# Mutating a nanobody against a Eubacterium carrier domain-containing protein

The target is a carrier domain-containing protein from Eubacterium sp. AF36-5BH.

Target sequence: MRRENAVDIKEGVIECIETIISEIVSGIVVDENTLISREIGIDSLGIVSLVLELEDKFEIDLDDYLADIRSCKDVKTLIEVVTKAKNS

Starting nanobody, numbered sequentially along the chain: QVQLQESGGGLVQPGGSLRLSCAASGSNFSLYYFGWYRQAPGKQRELVAAILSVGFAEYADSVKGRFTISRDNAKNTVYLQMNSLKPEDTAVYYCTARRKGGPGLYWGQGTQVTVSS

In silico complex, binder last:
Amino acid sequence: MRRENAVDIKEGVIECIETIISEIVSGIVVDENTLISREIGIDSLGIVSLVLELEDKFEIDLDDYLADIRSCKDVKTLIEVVTKAKNS
Amino acid sequence: QVQLQESGGGLVQPGGSLRLSCAASGSNFSLYYFGWYRQAPGKQRELVAAILSVGFAEYADSVKGRFTISRDNAKNTVYLQMNSLKPEDTAVYYCTARRKGGPGLYWGQGTQVTVSS
Repeated sequence: MRRENAVDIKEGVIECIETIISEIVSGIVVDENTLISREIGIDSLGIVSLVLELEDKFEIDLDDYLADIRSCKDVKTLIEVVTKAKNS
Repeated sequence: QVQLQESGGGLVQPGGSLRLSCAASGSNFSLYYFGWYRQAPGKQRELVAAILSVGFAEYADSVKGRFTISRDNAKNTVYLQMNSLKPEDTAVYYCTARRKGGPGLYWGQGTQVTVSS
């Protein structure tokens, strides 16, 4: 196992989201229950930026998971998709 | 290492159309996601369109409904169809390629688009 603690994946995903929203909104605490929506500053290009940020952060190819990522409603589900991609 | 060459920029009246092309060479076209950034004078570069796969293209709100990004895998070319152009679309437009699964980000030299009466 490359990482012994699932906390590292969760923390990394949250960091990617925070990077994307930092220029748009303030005062939002991101956790695994946070909804991925325009209300936190993530629009349709934001989803693309998130894929690119995640691939850079984790050094993984998300091409086979693009539909799943587009369908994620919250951070928890996104963490699950990234975890699956990292373990493949 | 991928090389990108834009073409199709120019001077156009408000309400007009242009089609930008980006020829990719020097690497396998299928290894990359593509996008178009633009930079107006005195402003930061902004992503205006990106295409991750044939069915996955996204746009900035400012261009949605007016711009269409596409890719032709047979011709190793990415396009940006720009319709209903406005003066605020005036910028240098850059084609970009991002390596799937890694940090590789590559830029073309840019092509000028000027929308003016």

All structures and mutational effects described here are computed, and none is measured in the laboratory.

## L52V

Q: The starting nanobody is the first reference, meaning the best design so far. Its CDR2 residue Leu52 rests against target Val48, Val51 and Leu66. What does valine do here?

A: The mutation is predicted to be strongly deleterious, and no reliable binding pose emerges. The shorter side chain probably fits this hydrophobic patch poorly.

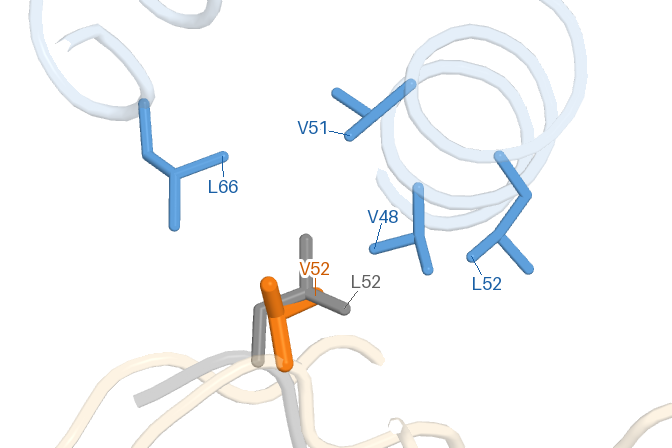
L52V, with the old side chain gray, the new one orange, and target Val48, Val51, Leu52 and Leu66 blue. Each close-up shows one of several predicted models, with close polar atoms joined by dashes; only those that persist from model to model count as bonds in the text.

## L52A and Y59T

Q: The same leucine becomes alanine, while binder Tyr59, whose backbone hydrogen-bonds to target Ser44, becomes threonine. How does this mutant fare?

A: The modelled interface deteriorates, and the pose is uncertain. Lost hydrophobic packing is a plausible cause, although the two mutations cannot be separated.

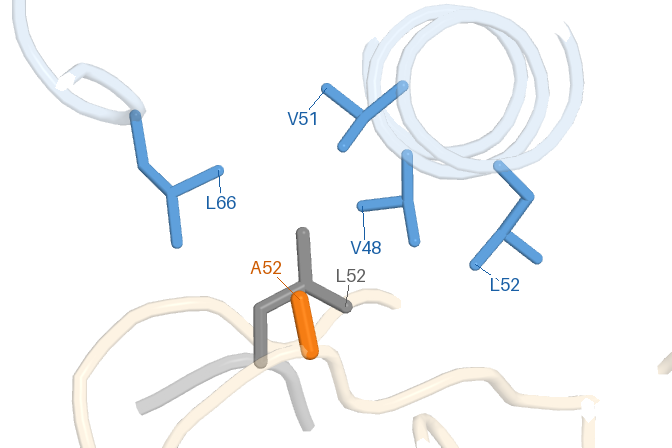
L52A beside target Val48, Val51, Leu52 and Leu66.

## G101E

Q: Gly101 in CDR3 hydrogen-bonds through its backbone to target Glu55. What happens with glutamate in its place?

A: The modelled interface deteriorates sharply, leaving no dependable pose. Glutamate may restrict the loop, and it brings negative charge toward an already acidic surface.

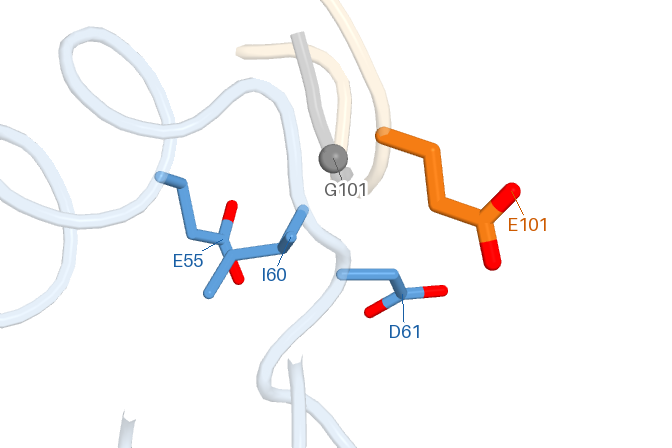
G101E laid onto the earlier design's pose, with target Glu55, Ile60 and Asp61.

## P103L

Q: Pro103 in CDR3 only grazes target Asp56. Does leucine change anything?

A: The mutation is predicted to be neutral, so the reference stays. Leu103 finds no lasting contact, suggesting that a larger hydrophobic group has little to engage here.

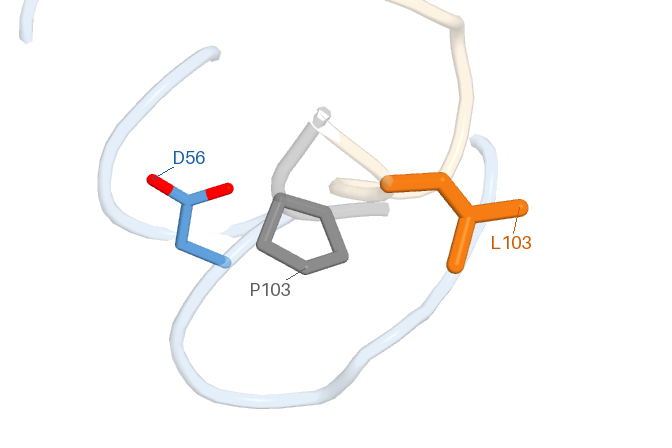
P103L near target Asp56.

## S53F and G101H

Q: Ser53 in CDR2, which brushes target Leu66, becomes phenylalanine. Binder Gly101, the backbone partner of target Glu55, becomes histidine. What follows?

A: A strongly deleterious effect is predicted. The nanobody cannot be placed reliably, and either bulky newcomer could be responsible.

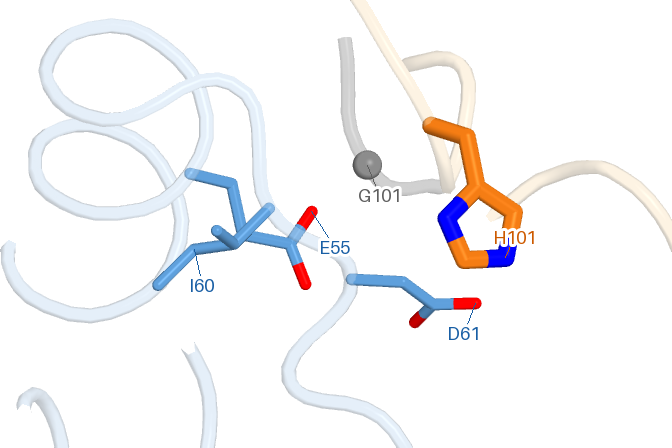
G101H laid onto the earlier design's pose, beside target Glu55, Ile60 and Asp61.

## Y59F and G101H

Q: Binder Tyr59 and Gly101 make backbone hydrogen bonds to target Ser44 and Glu55, respectively. What if they become phenylalanine and histidine?

A: The modelled interface deteriorates greatly, with no trustworthy pose. Y59F removes only a hydroxyl, so suspicion falls on G101H, though this pair does not isolate it.

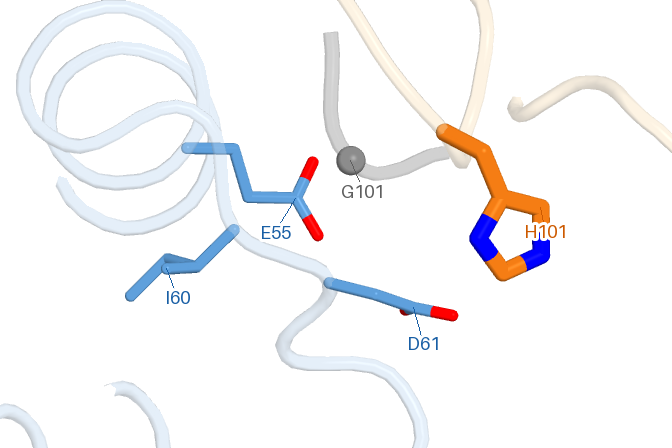
G101H with target Glu55, Ile60 and Asp61.

## F56L

Q: Phe56 in CDR2 lies against target Val48, Leu66 and Arg70. How does leucine compare?

A: It is predicted to be highly deleterious, and the pose becomes uncertain. The broad aromatic ring probably spans these residues in a way that leucine cannot.

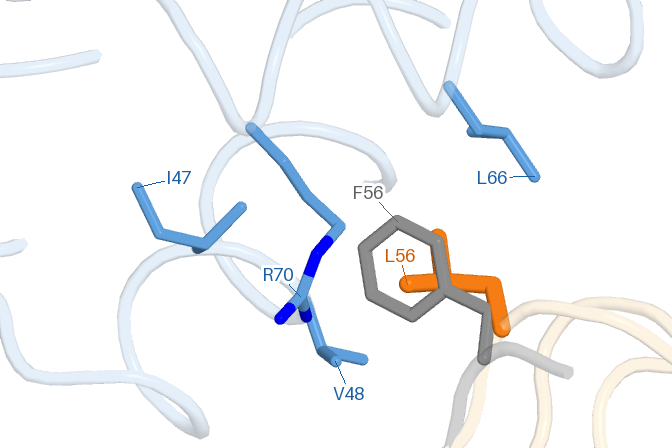
F56L among target Ile47, Val48, Leu66 and Arg70.

## P103G

Q: Binder Pro103, in marginal contact with target Asp56, now becomes glycine. What is the effect?

A: The modelled interface improves, and this mutant becomes the reference. The Gly103 backbone hydrogen-bonds to target Asp56. Removing the proline ring frees the backbone and provides an amide hydrogen, either of which may permit the bond.

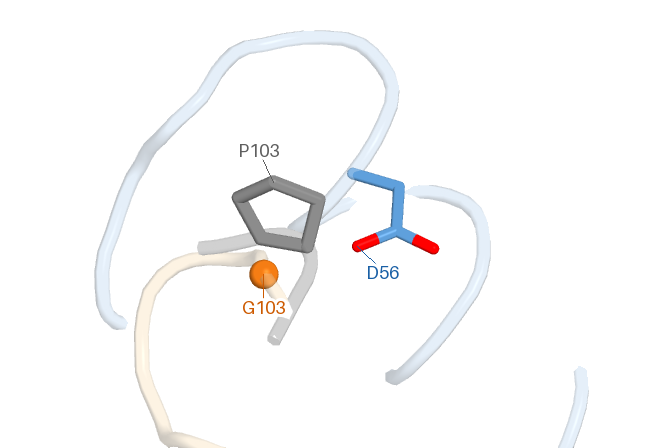
P103G near target Asp56.

## G101H

Q: With Gly103 in place, binder Gly101 still bonds to target Glu55. What does histidine alone do at position 101?

A: The prediction is strongly deleterious. His101 hydrogen-bonds to the backbone of target Ile60 and touches target Asp61. However, binder Gly55 loses its backbone bond to target Arg70, and binder Arg98 and Gly103 lose their links to target Asp56. Accommodating the side chain seems to disturb the wider interface.

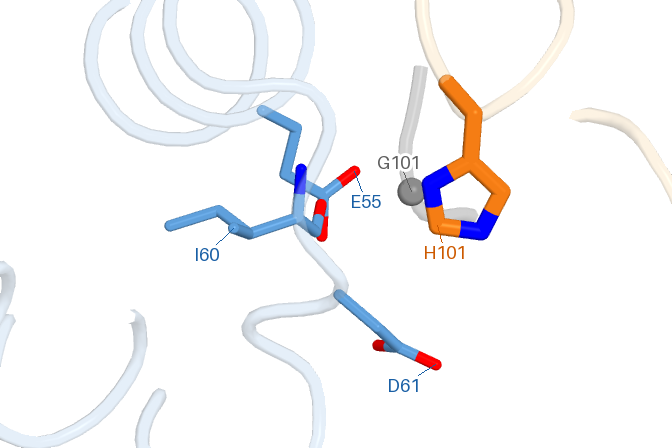
G101H alongside target Glu55, Ile60 and Asp61.

## G101T

Q: What if the smaller threonine replaces binder Gly101 next to target Glu55?

A: Again the modelled interface deteriorates severely. Thr101 meets target Asp61, and the backbone bond to target Asp56 shifts from binder Gly103 to Gly102. Binder Tyr33 loses its bond to the backbone of target Asp63. With three unlike replacements faring badly, glycine's small size or flexibility probably matters.

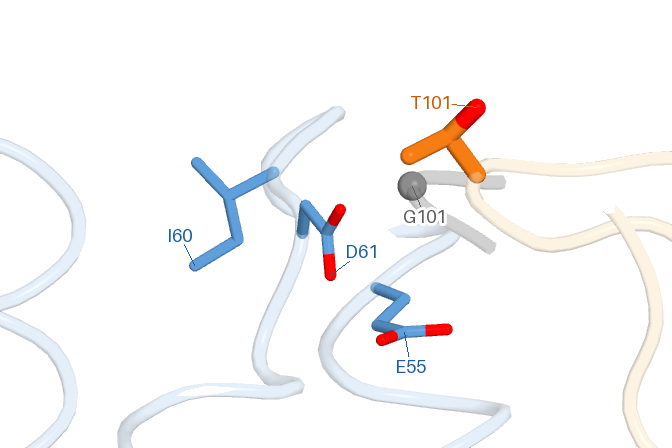
G101T with target Glu55, Ile60 and Asp61.

## G102R

Q: Gly102 in CDR3 skims target Glu55, Asp56 and Ile60. How does arginine fare near these acidic groups?

A: It is predicted to be deleterious. Arg102 gains no stable partner, and binder Gly103 loses its bond to target Asp56. Complementary charge apparently helps little unless the loop can position it.

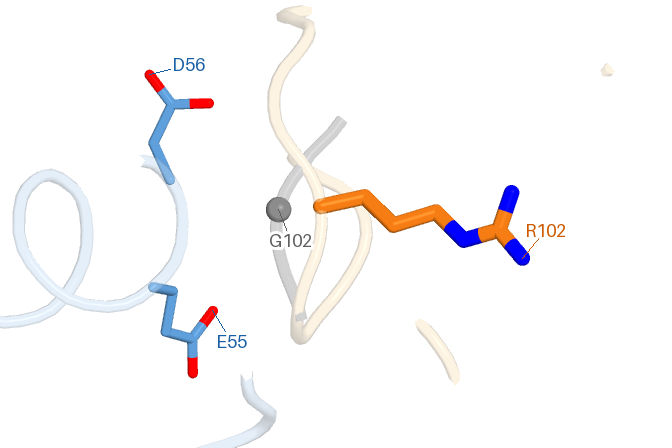
G102R near target Glu55 and Asp56.

## L52I

Q: Binder Leu52 covers target Val48, Val51 and Leu66. What happens with its isomer, isoleucine?

A: The modelled interface deteriorates markedly, and no convincing pose remains. Since size is unchanged, shape is the likely issue: isoleucine, like valine, branches closer to the backbone than leucine does.

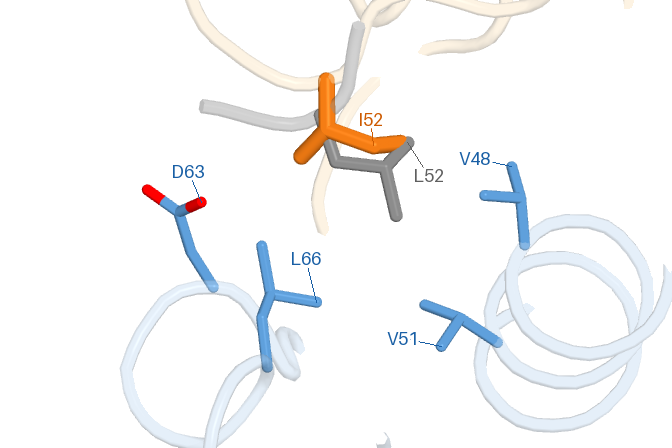
L52I among target Val48, Val51, Asp63 and Leu66.

## R98M

Q: In the reference, Arg98 of CDR3 leans on target Leu52 and forms a salt bridge with target Asp56. What does methionine do?

A: The mutation is predicted to be beneficial and joins P103G in the reference. Met98 keeps the contact with target Leu52, although the salt bridge and binder Gly103's hydrogen bond both disappear. A nonpolar chain may suit that leucine better, but the contacts alone do not explain the gain.

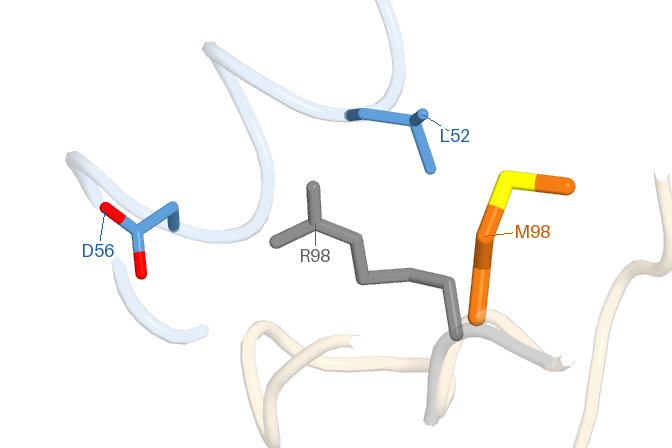
R98M beside target Leu52 and Asp56.

## E58D

Q: Glu58 in CDR2 hydrogen-bonds to target Ser44, sits against target Ser44, Leu45 and Val48, and pairs with target Arg70. How does aspartate compare?

A: A large deterioration is predicted. Asp58 keeps the hydrogen bond and salt bridge but no longer reaches target Val48, and binder Tyr59 loses its backbone bond to target Ser44. Glutamate's extra methylene appears to supply both packing and spacing.

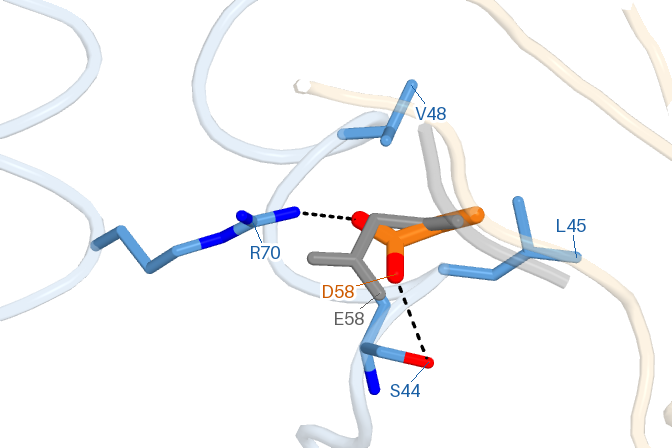
E58D with target Ser44, Leu45, Val48 and Arg70.

## E58I and G102T

Q: Binder Glu58, which links target Ser44 and Arg70, becomes isoleucine. Binder Gly102, lightly touching target Glu55 and Asp56, becomes threonine. What results?

A: Together they are predicted to be strongly deleterious, with no reliable pose. Isoleucine cannot make glutamate's polar bonds, though threonine may also contribute by constraining CDR3.

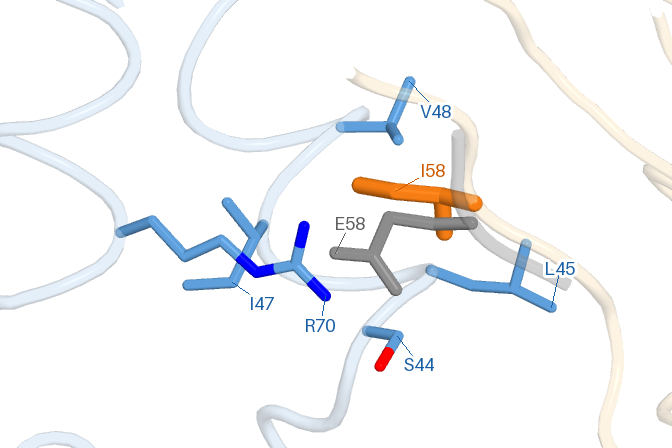
E58I among target Ser44, Leu45, Ile47, Val48 and Arg70.

## Y33R and G104P

Q: Tyr33 in CDR1 contacts target Leu52 and hydrogen-bonds to target Glu55 and the backbone of target Asp63. Binder Gly104 has no persistent contact. What if they become arginine and proline, respectively?

A: The modelled interface improves, and both mutations enter the reference. Arg33 still touches target Leu52 and forms salt bridges with target Glu55, Asp61 and Asp63, while Pro104 has no steady partner. Binder Leu52 now meets target Leu52, and binder Gly103 regains its bond to target Asp56, although binder Gly101 releases target Glu55. Charge complementarity is the likely benefit, but this mutant alone cannot assign credit.

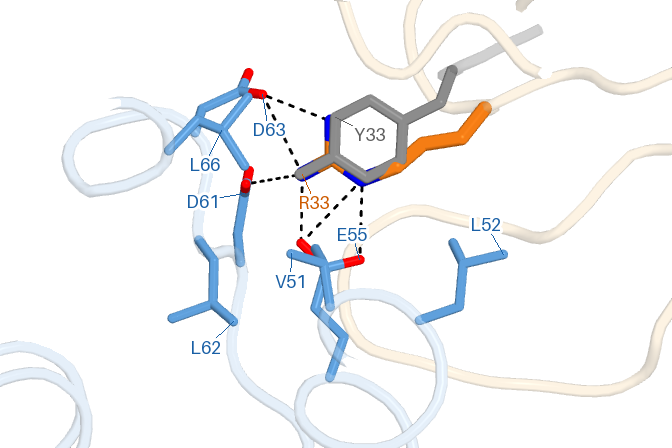
Y33R with target residues including Leu52, Glu55, Asp61 and Asp63.

## R33Y

Q: Binder Arg33, bridging those three target carboxylates, returns to tyrosine while Pro104 stays. What happens?

A: The reversal is predicted to be strongly deleterious, so Arg33 remains. Binder Tyr33 and Gly101 bond to target Glu55 again, but arginine's salt bridges vanish. Binder Leu52 also parts from target Leu52, and binder Lys100 from target Asp61. This isolates Arg33 as important, probably for its charge, and leaves the value of Pro104 unresolved.

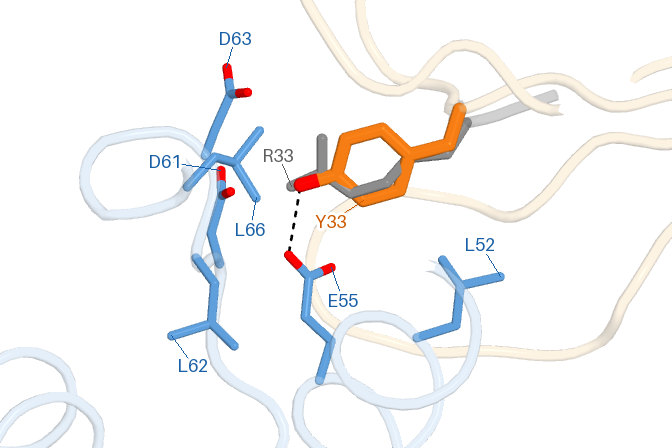
R33Y with target residues including Leu52, Glu55, Asp61 and Asp63.

## S53W and G102R

Q: Binder Ser53 just reaches target Asp63 and Leu66, and binder Gly102 grazes target Glu55 and Asp56. How do tryptophan and arginine fare in their respective places?

A: The modelled interface deteriorates steeply, and the reference stands. No dependable pose emerges, perhaps because large side chains crowd one or both sites.

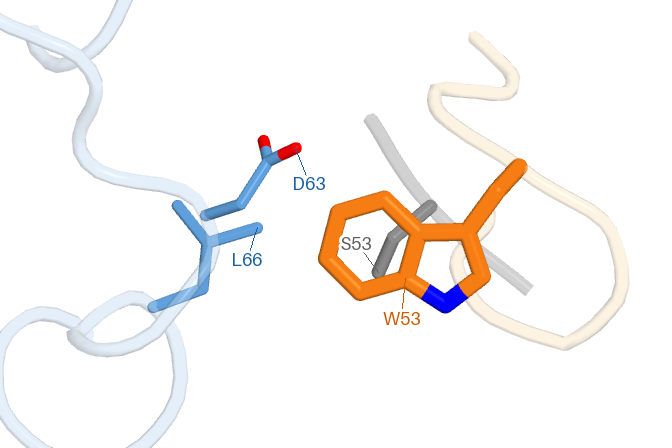
S53W beside target Asp63 and Leu66.

## Y33R, R98M, P103G and G104P together

The best design overall carries these four mutations. Its interface is confidently modelled and is predicted to be far better than that of the starting nanobody.

Final sequence: QVQLQESGGGLVQPGGSLRLSCAASGSNFSLYRFGWYRQAPGKQRELVAAILSVGFAEYADSVKGRFTISRDNAKNTVYLQMNSLKPEDTAVYYCTAMRKGGGPLYWGQGTQVTVSS

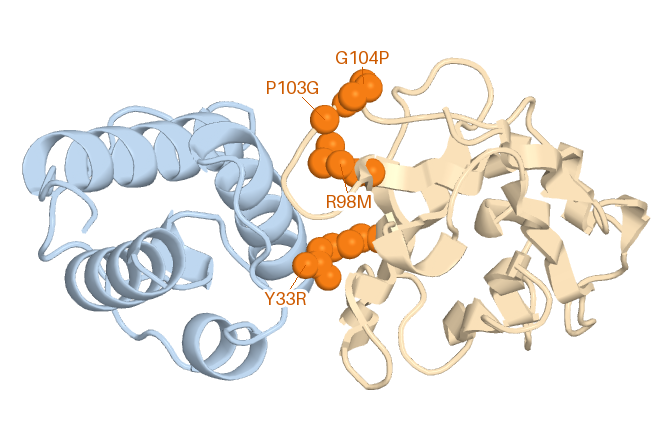
The final complex, with the target pale blue, the binder pale orange and side chains that differ from the start as orange spheres.

## What this target wants from a binder

The predictions favor closely fitted nonpolar side chains over the target's helical patch of Val48, Val51, Leu52 and Leu66. On the binder, that means leucine at 52, phenylalanine at 56 and methionine at 98. Binder Leu47 and Ala50 add packing, though neither is varied here.

Around that patch, the predictions favor opposite charges with enough reach. Binder Glu58 spans target Ser44 and Arg70, while binder Arg33 engages the target's acidic cluster of Glu55, Asp61 and Asp63, supported by the untested binder Lys100. In CDR3, glycine is the preferred residue among those tried at 101, 102 and 103, with the backbone at 103 bonding to target Asp56.

The modelling argues against shrinking or reshaping binder Leu52 and Phe56, shortening Glu58, and adding side chains at 101 or 102. Bulky aromatics at binder position 53 are also suspect, although they appear only alongside mutations that are predicted to be deleterious on their own.